Substitutions in a nanobody against a helix-turn-helix protein

The starting design is a 122-residue nanobody (VHH), modeled against a helix-turn-helix domain-containing protein from the Terrabacteria group.

Target sequence: MTRPSAPMDPLDVAVAAFSSRLRLDILSALARSPGSTAQQLAAELGVIRSTLGVNLRALEAAGVVLADDPSADRSGRRLRYRMNLAAYEGAVAAIRRLIA

Starting design: EVQVVESGGGLVQPGGSLRLSCAASGFTSDDTSYRIGWYRQAPGNQHERVAIINRYGYTDYPDSVKGRFTISRDNAKNTGYLQMNSLKSEDTAVYYCATSLEDDDGYLDNYWGQGTQVTVSS

The two are predicted to dock like this:
Amino acid sequence: MTRPSAPMDPLDVAVAAFSSRLRLDILSALARSPGSTAQQLAAELGVIRSTLGVNLRALEAAGVVLADDPSADRSGRRLRYRMNLAAYEGAVAAIRRLIA
Amino acid sequence: EVQVVESGGGLVQPGGSLRLSCAASGFTSDDTSYRIGWYRQAPGNQHERVAIINRYGYTDYPDSVKGRFTISRDNAKNTGYLQMNSLKSEDTAVYYCATSLEDDDGYLDNYWGQGTQVTVSS
């Protein structure tokens, strides 16, 4: 039915998600390699883990990135991140509506 | 040490309801439970995500359960819930809860419970 809390307005999602080069690089990396861990992302992007973590948290707060554990044997100890494509597309659509 | 325990499984008739609980303990500070996920596995089937909820309240469900299952969380108790309505025989499985702890560096470690059996049978 409804989420436990109200979702952000899609334009505010776009501002939160797209206003930083690092956040765009995170989204681009996840588009190329869904299911990356935070350690893998930090290594790929050349940033320290704490900086990556702050930006992943912001993307999760905007709803455009989700953490999941796809392991069939439940052996993984670290979550893997993926884009929430619907939220991403909603944010892009909001920008298009604003500028149209 | 972080421990995760599921409860609330059982035998129910088709169309019935069950509420699963996922209690996490051993966290060292406030707001340490970042994400709660429910997964299931039936004999001979692959592990399937059933529901996730992040600390900000965003949820995700596969089409197989959307509209029938609802995940929620009570941060004061470090407990997650899965309300399962309109149960079908294909929902029969062991249900596992996973919860995560966010460290100071923003990394998430995922901790699994031992599972609780749900059987939907007439």

Nothing here is measured in a lab: every structure and every effect comes from computational prediction. Numbering runs sequentially along each chain and follows no antibody scheme.

The binder's CDR2 lies across the target from Glu60 to Leu66, and binder Asp60 forms a salt bridge with target Arg82. In CDR3, Glu102 pairs with target Arg57, Tyr107 rests on target Ala38 and Arg49, and Ser100, Leu108 and Asn110 gather around target Leu79. CDR1 contributes Arg35, against target Ala67 and Leu79, while the framework meets the target from Asp68 to Arg74. Each design below makes substitutions in the baseline, the best binder so far.

When p.Tyr34Lys and p.Asn54His are modeled together, the complex is strongly destabilized. In the baseline, Tyr34 in CDR1 only grazes target Arg57, and Asn54 in CDR2 only grazes target Glu60. The variant cannot be placed reliably. Lysine may be repelled by that arginine, but its effect cannot be separated from the histidine's.

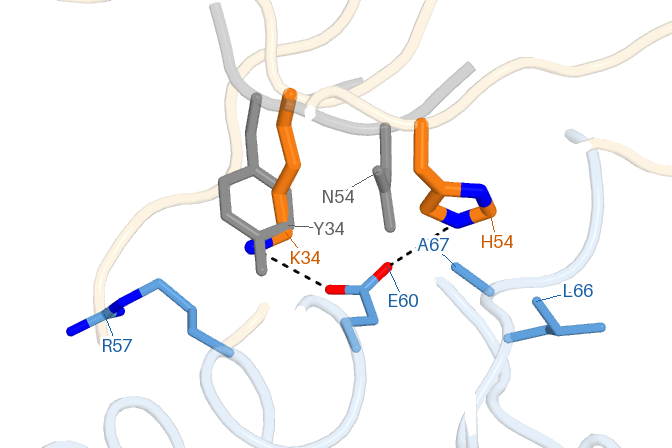
Binder p.Tyr34Lys and p.Asn54His, with old side chains in gray, new ones in orange, and target Arg57, Glu60, Leu66 and Ala67 in blue. Each close-up shows one of several predicted models, with close polar atoms joined by dashes; a bond that most other predictions lack is treated as absent in the text.

As for p.Ile53Pro, the binder ends up with far worse predicted binding and no dependable pose. Ile53 in CDR2 has no consistent contact with the target, so lost contacts do not explain this. Proline restricts the backbone and lacks an amide hydrogen, and it may distort the segment that holds binder Ile52 against target Leu66.

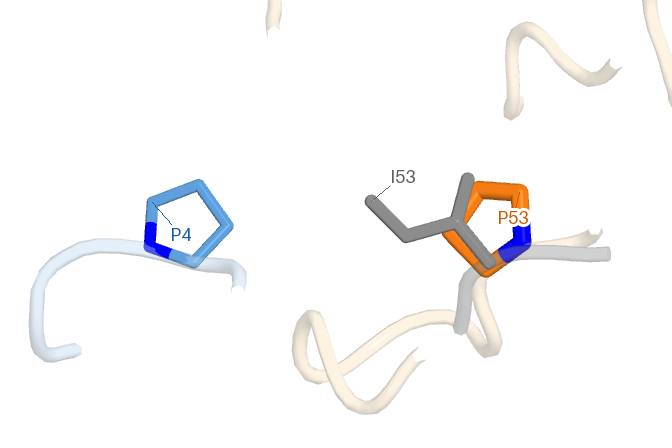
Binder p.Ile53Pro, shown with target Pro4.

Consider p.Asp105Tyr, which leaves predicted binding about where it was. This CDR3 aspartate brushes target Arg49, Ser50 and Gly53, whereas tyrosine settles against that arginine. Elsewhere, packing is gained on target Asp68 and Ala72, and binder Gln41 loses its hydrogen bond to target Arg74. The changes may cancel out, and the substitution is not kept.

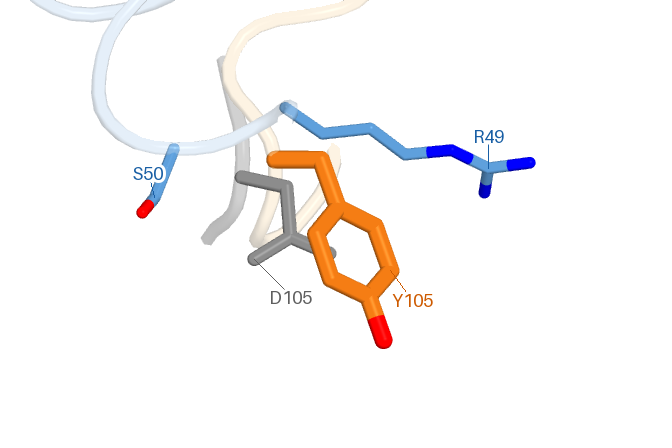
Binder p.Asp105Tyr, shown with target Arg49 and Ser50.

When p.Tyr56Gly, p.Tyr107Phe and p.Tyr111Asp are modeled, the complex is greatly weakened, and no trustworthy pose emerges. Glycine removes the CDR2 ring that covers target Glu60 and Ala61. In CDR3, phenylalanine drops the hydroxyl from the ring on target Ala38 and Arg49, and aspartate replaces a tyrosine that hardly reaches target Arg77. The missing CDR2 ring is a plausible cause, though it is not tested alone.

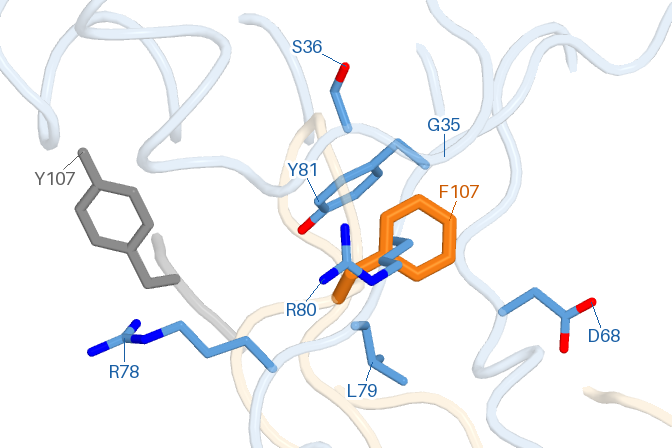
Binder p.Tyr107Phe, overlaid on the earlier pose, with target residues including Arg78, Leu79 and Tyr81.

With p.Glu102Gln and p.Tyr107Lys, both in CDR3, the binder is predicted to end up binding worse. Its placement is uncertain, so only the old contacts offer clues. Neutral glutamine cannot keep the salt bridge to target Arg57, and lysine brings a positive charge to where a ring lay against target Arg49. Either could be unfavorable on this arginine-rich surface.

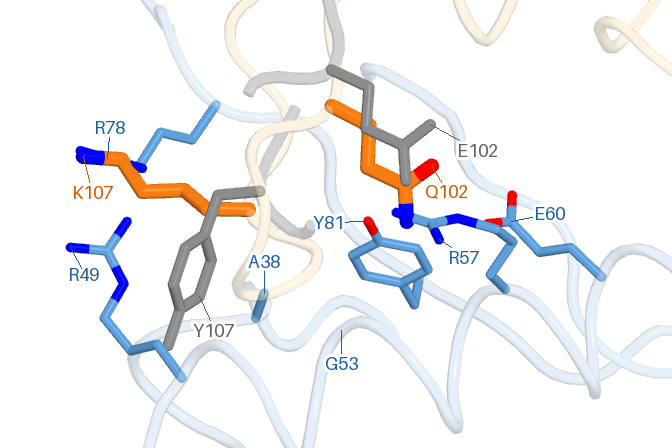
Binder p.Glu102Gln and p.Tyr107Lys, overlaid on the earlier pose, with target Ala38, Arg49, Arg57 and Arg78.

Consider p.Tyr58Val, which improves predicted binding. The CDR2 tyrosine spans target Arg3, Ala62 and Gly63, and of these valine keeps only Gly63. Meanwhile binder Tyr34 comes to rest against target Arg57. The ring's wider reach seems dispensable, and a compact hydrophobic side chain may let neighboring loops seat better. This design becomes the baseline.

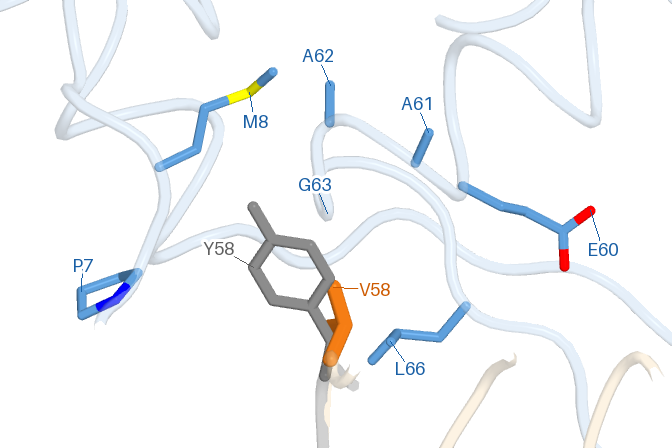
Binder p.Tyr58Val, shown with target Ala62, Gly63 and Leu66.

When p.Tyr56Trp and p.Tyr107Trp are modeled, the complex is stabilized. Binder Trp56 still covers target Glu60 and Ala61 and extends to Arg57. Binder Trp107 keeps the baseline's contacts with target Ala38, Gln39 and Arg49 and adds Leu52. The broader rings probably bury more surface, outweighing a lost hydrogen bond from the binder's Gly106 backbone to target Arg57. Neither can be credited alone, and both join Val58 in the baseline.

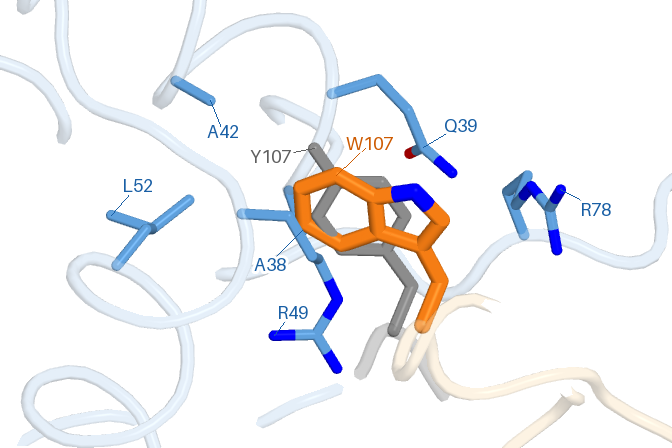
Binder p.Tyr107Trp, shown with target Ala38, Gln39, Arg49 and Leu52.

As for p.Gly57Met, p.Asp60Thr and p.Gly106Tyr, predicted binding ends up far worse, with no settled pose. Threonine lacks the charge that pairs binder Asp60 with target Arg82. Gly57 in CDR2 and Gly106 in CDR3 only skim target Ser5 and Arg49, respectively, but bulky replacements could crowd the interface or alter the loops. Any of these may contribute.

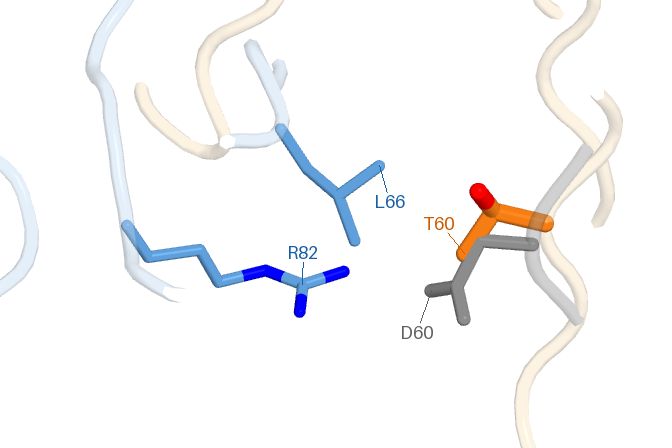
Binder p.Asp60Thr, overlaid on the earlier pose, with target Leu66 and Arg82.

Consider p.Leu108Val, which sharply worsens predicted binding. Leu108 in CDR3 lies against target Leu79, and the variant has no reliable placement. Valine is shorter and branches nearer the backbone, so it may support that packing less well in the loop as it stands, although the contacts cannot confirm this.

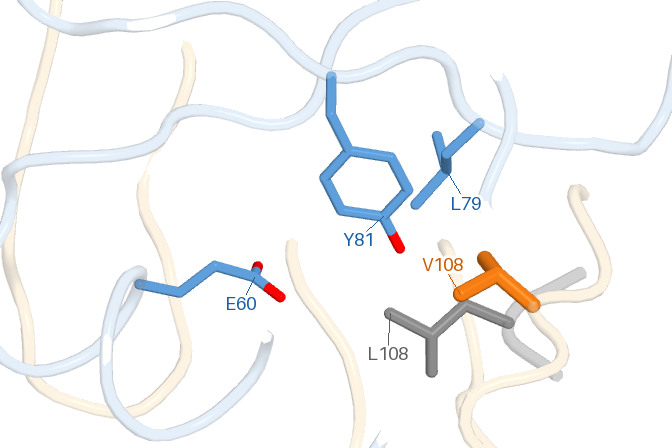
Binder p.Leu108Val, overlaid on the earlier pose, with target Glu60, Leu79 and Tyr81.

When p.Arg35Gly, p.Asn54Asp and p.Asp105Lys are modeled, the complex is severely destabilized and its arrangement is unclear. In the baseline, binder Arg35 leans on target Ala67, binder Asn54 hydrogen-bonds to the backbone of target Glu60, and the backbone of binder Asp105 bonds to target Arg49. Glycine removes the packing side chain, and the other substitutions risk placing like charges together. Their separate costs are unknown.

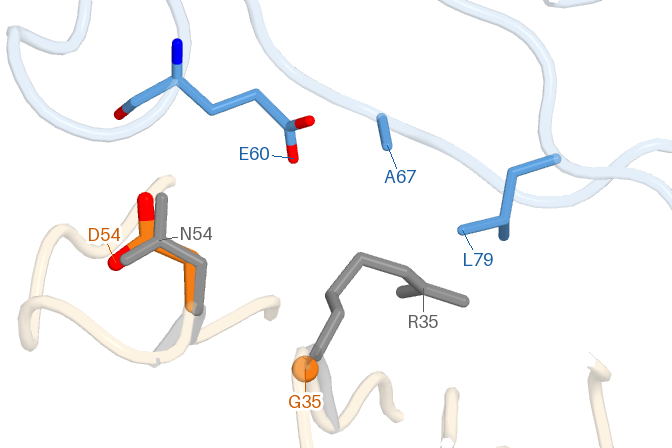
Binder p.Arg35Gly and p.Asn54Asp, overlaid on the earlier pose, with target Glu60, Ala67 and Leu79.

As for p.Arg35Leu, p.Asp109Asn and p.Asn110Asp, the binder is expected to bind worse, and it adopts a different pose. Binder Leu35 makes only glancing contact around target Ala67. In CDR3, Asn109 lacks the aspartate's salt bridge to target Arg78. Binder Asp110 gains a salt bridge to target Arg77 and contacts with Pro70 and Ser71, but gives up the backbone pairing with target Arg77 and the packing against Leu79. The new contacts apparently do not repay the losses.

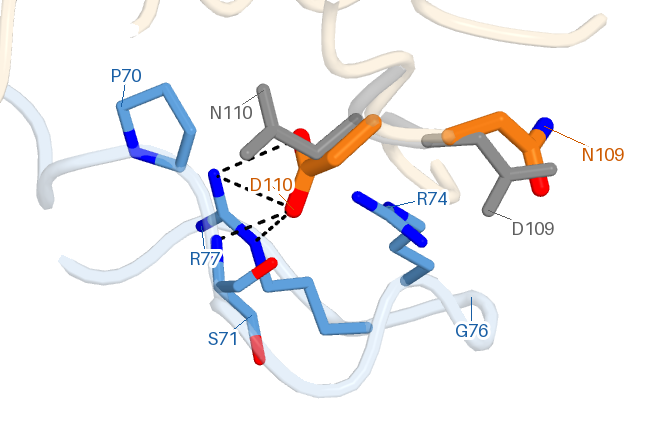
Binder p.Asp109Asn and p.Asn110Asp, with the old binder overlaid on the new pose and target Pro70, Ser71, Gly76 and Arg77 drawn.

Consider p.Trp56Tyr with p.Leu108Val, which together make predicted binding much worse and leave the pose in doubt. Both shrink a packing side chain, the first over target Arg57, Glu60 and Ala61, the second against target Leu79. Valine alone already causes a large loss on this baseline, so the design says little about binder position 56.

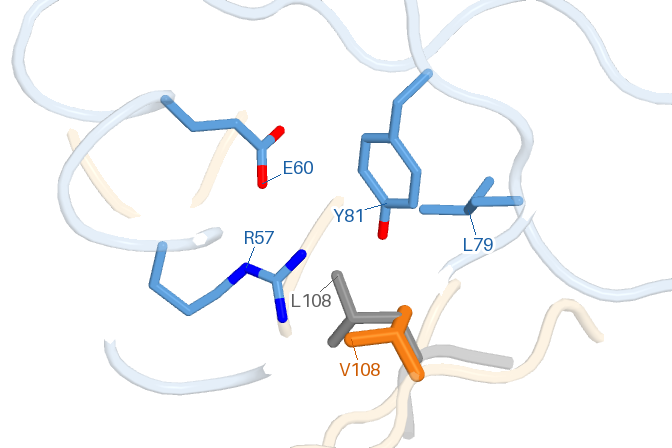
Binder p.Leu108Val, shown with target Arg57, Glu60, Leu79 and Tyr81.

When p.Asp60Ser is modeled, the complex is strongly destabilized, with no convincing placement. This isolates the CDR2 aspartate that sits on target Leu66 and pairs with target Arg82. Serine, like the threonine tried earlier, is polar but uncharged, which suggests that the negative charge matters here.

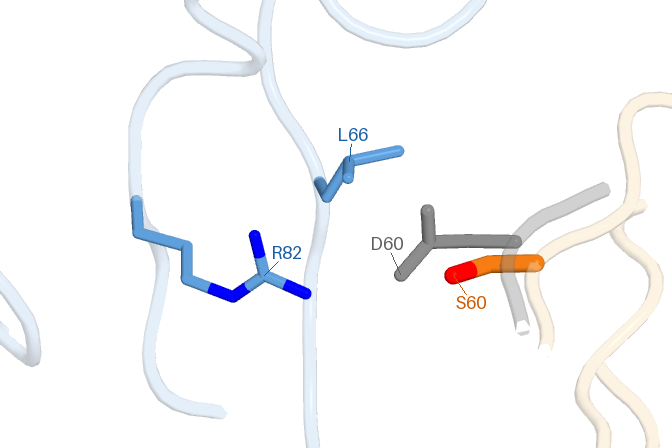
Binder p.Asp60Ser, shown with target Leu66 and Arg82.

With p.Tyr34Leu and p.Gly106Pro, the binder ends up binding far worse in the model, and its pose shifts. Binder Leu34 loses the tyrosine's contact with target Arg57. Binder Pro106 meets target Ala38 and Gly53, and its backbone hydrogen-bonds to target Tyr81. However, binder Gln41, Asp103 and Leu108 lose their respective contacts with target Arg74, Arg78 and Leu79. Proline may reshape CDR3 at the expense of the wider interface, though the leucine could share the blame.

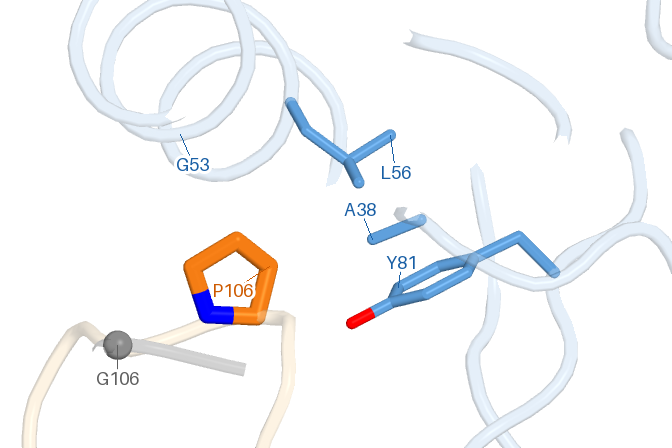
Binder p.Gly106Pro, with the old binder overlaid on the new pose and target Ala38, Gly53, Leu56 and Tyr81 drawn.

Consider p.Leu101Phe with p.Leu108Val, which together leave predicted binding roughly unchanged. Binder Val108 now holds the contact with target Leu79, while binder Tyr96 loses a hydrogen bond to target Arg74. Since valine alone is so costly, phenylalanine appears to compensate. Neither residue at CDR3 position 101 steadily touches the target, so the contacts do not show how; packing within the loop is one possibility. The baseline stays as it is.

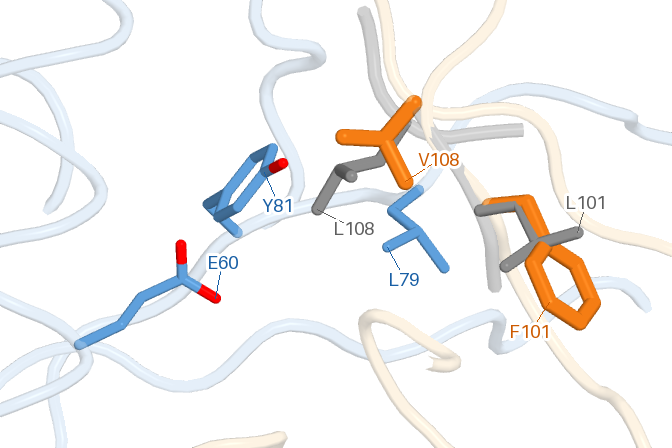
Binder p.Leu101Phe and p.Leu108Val, shown with target Glu60, Leu79 and Tyr81.

When p.Trp56Tyr, p.Trp107Tyr and p.Asn110Asp are modeled, the complex is greatly destabilized and cannot be assembled with confidence. The tyrosines undo the earlier gain, which came with packing against target Arg57 and Leu52. Aspartate adds charge where binder Asn110 lies on target Arg77 and Leu79. Both designs carrying it lose ground, but neither isolates it.

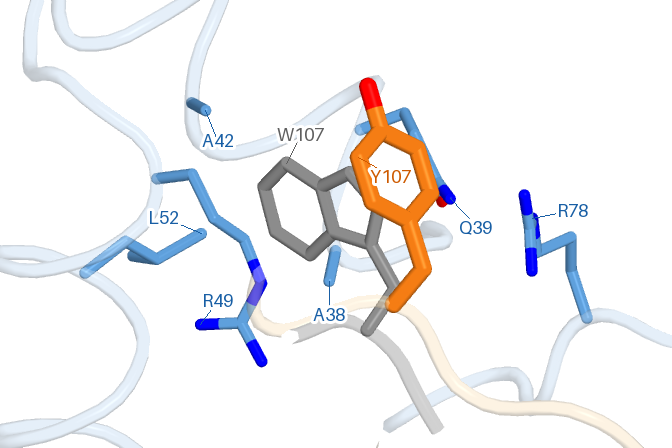
Binder p.Trp107Tyr, overlaid on the earlier pose, with target Ala38, Gln39, Arg49 and Leu52.

As for p.Tyr34Ala, p.Arg35Tyr and p.Trp107Asp, the binder ends up with better predicted binding. Binder Ala34 lets go of target Arg57. Where binder Arg35 met only target Ala67, tyrosine lies across target Glu60, Leu66, Ala67 and Leu79, hydrogen-bonding to the glutamate and to the alanine's backbone. Binder Asp107 trades the tryptophan's broad packing for hydrogen bonds to the backbone of target Ala38 and Gln39 and a salt bridge with target Arg78. A small carboxylate suits a site offering backbone amides beside an arginine.

Elsewhere, binder Val58 reaches target Leu66 and binder Leu108 reaches target Tyr81, while binder Tyr39 loses its hydrogen bond to target Asp68. The gain belongs to the combination, and all three substitutions enter the baseline.

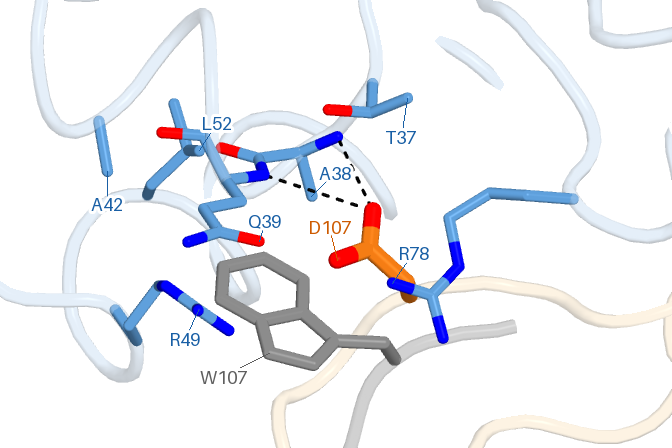
Binder p.Trp107Asp, shown with target Ala38, Gln39, Arg49 and Arg78.

Consider p.Tyr35Phe, which worsens predicted binding. Without its hydroxyl, the binder's ring loses the hydrogen bonds to target Glu60 and Ala67 and rests on target Asp68 and Leu79. Hydrogen bonds appear elsewhere to target Asp68 and Asp69, but binder Ile52 and Val58 lose some packing, and binder Asp107 loses its bond to target Ala38. The hydroxyl probably anchors the ring, and tyrosine is retained.

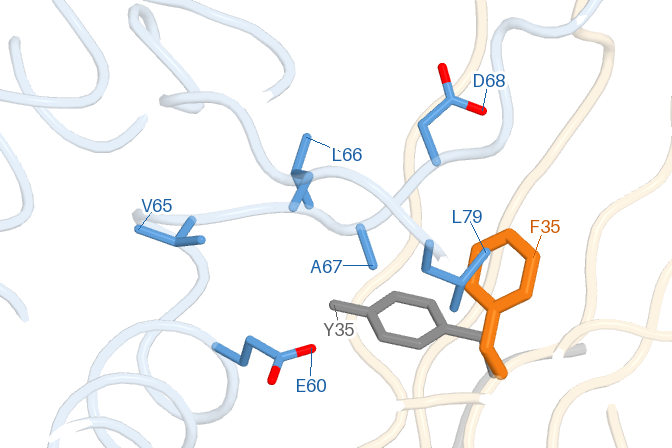
Binder p.Tyr35Phe, shown with target Glu60, Leu66, Ala67, Asp68 and Leu79.

When p.Val58Asp, p.Gly106Ile and p.Asp107Tyr are modeled, the complex is heavily destabilized and has no dependable pose. Aspartate puts a charge where valine touched target Gly63 and Leu66. Isoleucine adds bulk where glycine skimmed target Ala38, Arg49 and Tyr81, and tyrosine removes the carboxylate paired with target Arg78. Each is a possible cause, and none is kept.

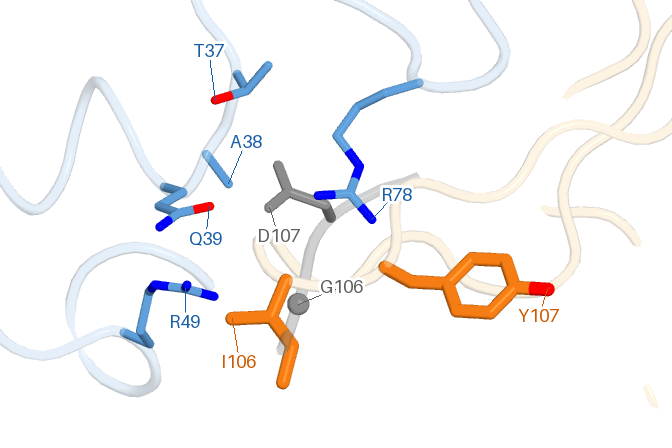
Binder p.Gly106Ile and p.Asp107Tyr, overlaid on the earlier pose, with target Ala38, Gln39, Arg49 and Arg78.

The best design overall carries p.Tyr34Ala, p.Arg35Tyr, p.Tyr56Trp, p.Tyr58Val and p.Tyr107Asp relative to the start. It is predicted to bind far better than the starting design, and its interface is modeled with confidence.

Final design: EVQVVESGGGLVQPGGSLRLSCAASGFTSDDTSAYIGWYRQAPGNQHERVAIINRWGVTDYPDSVKGRFTISRDNAKNTGYLQMNSLKSEDTAVYYCATSLEDDDGDLDNYWGQGTQVTVSS

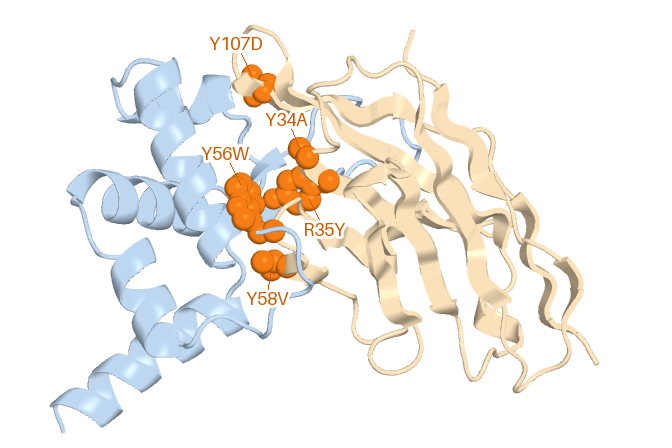
The whole final complex, with the target in pale blue, the binder in pale orange, and side chains that differ from the start as orange spheres.

Against this target, the predictions favor a binder that covers target Leu66 and Leu79 and meets the surrounding arginines with acidic side chains. The clearest preferences, each tested alone, are for tyrosine with its hydroxyl at binder position 35, a compact valine at 58, and aspartate at 60, facing target Arg82. Binder position 108 prefers leucine against target Leu79, with valine tolerated only alongside binder Phe101.

Evidence from combined substitutions supports a broad aromatic ring at binder position 56 and aspartate at 107, where tryptophan also serves through different contacts. In the final model, binder Glu102 pairs with target Arg57, and binder Asp103, Asp107 and Asp109 surround target Arg78. The backbones of binder Leu108 and Asn110 pair with those of target Leu79 and Arg77, while framework Tyr39, His47, Arg49, Tyr96 and Trp112 hold the target from Asp68 to Arg74.

The predictions disfavor proline at binder position 53, neutralizing position 60, and removing the hydroxyl at 35. Less certainly, because these changes come only in combinations, they also disfavor replacing binder Asn54, Gly106 or Asn110, and placing lysine near the target's arginines.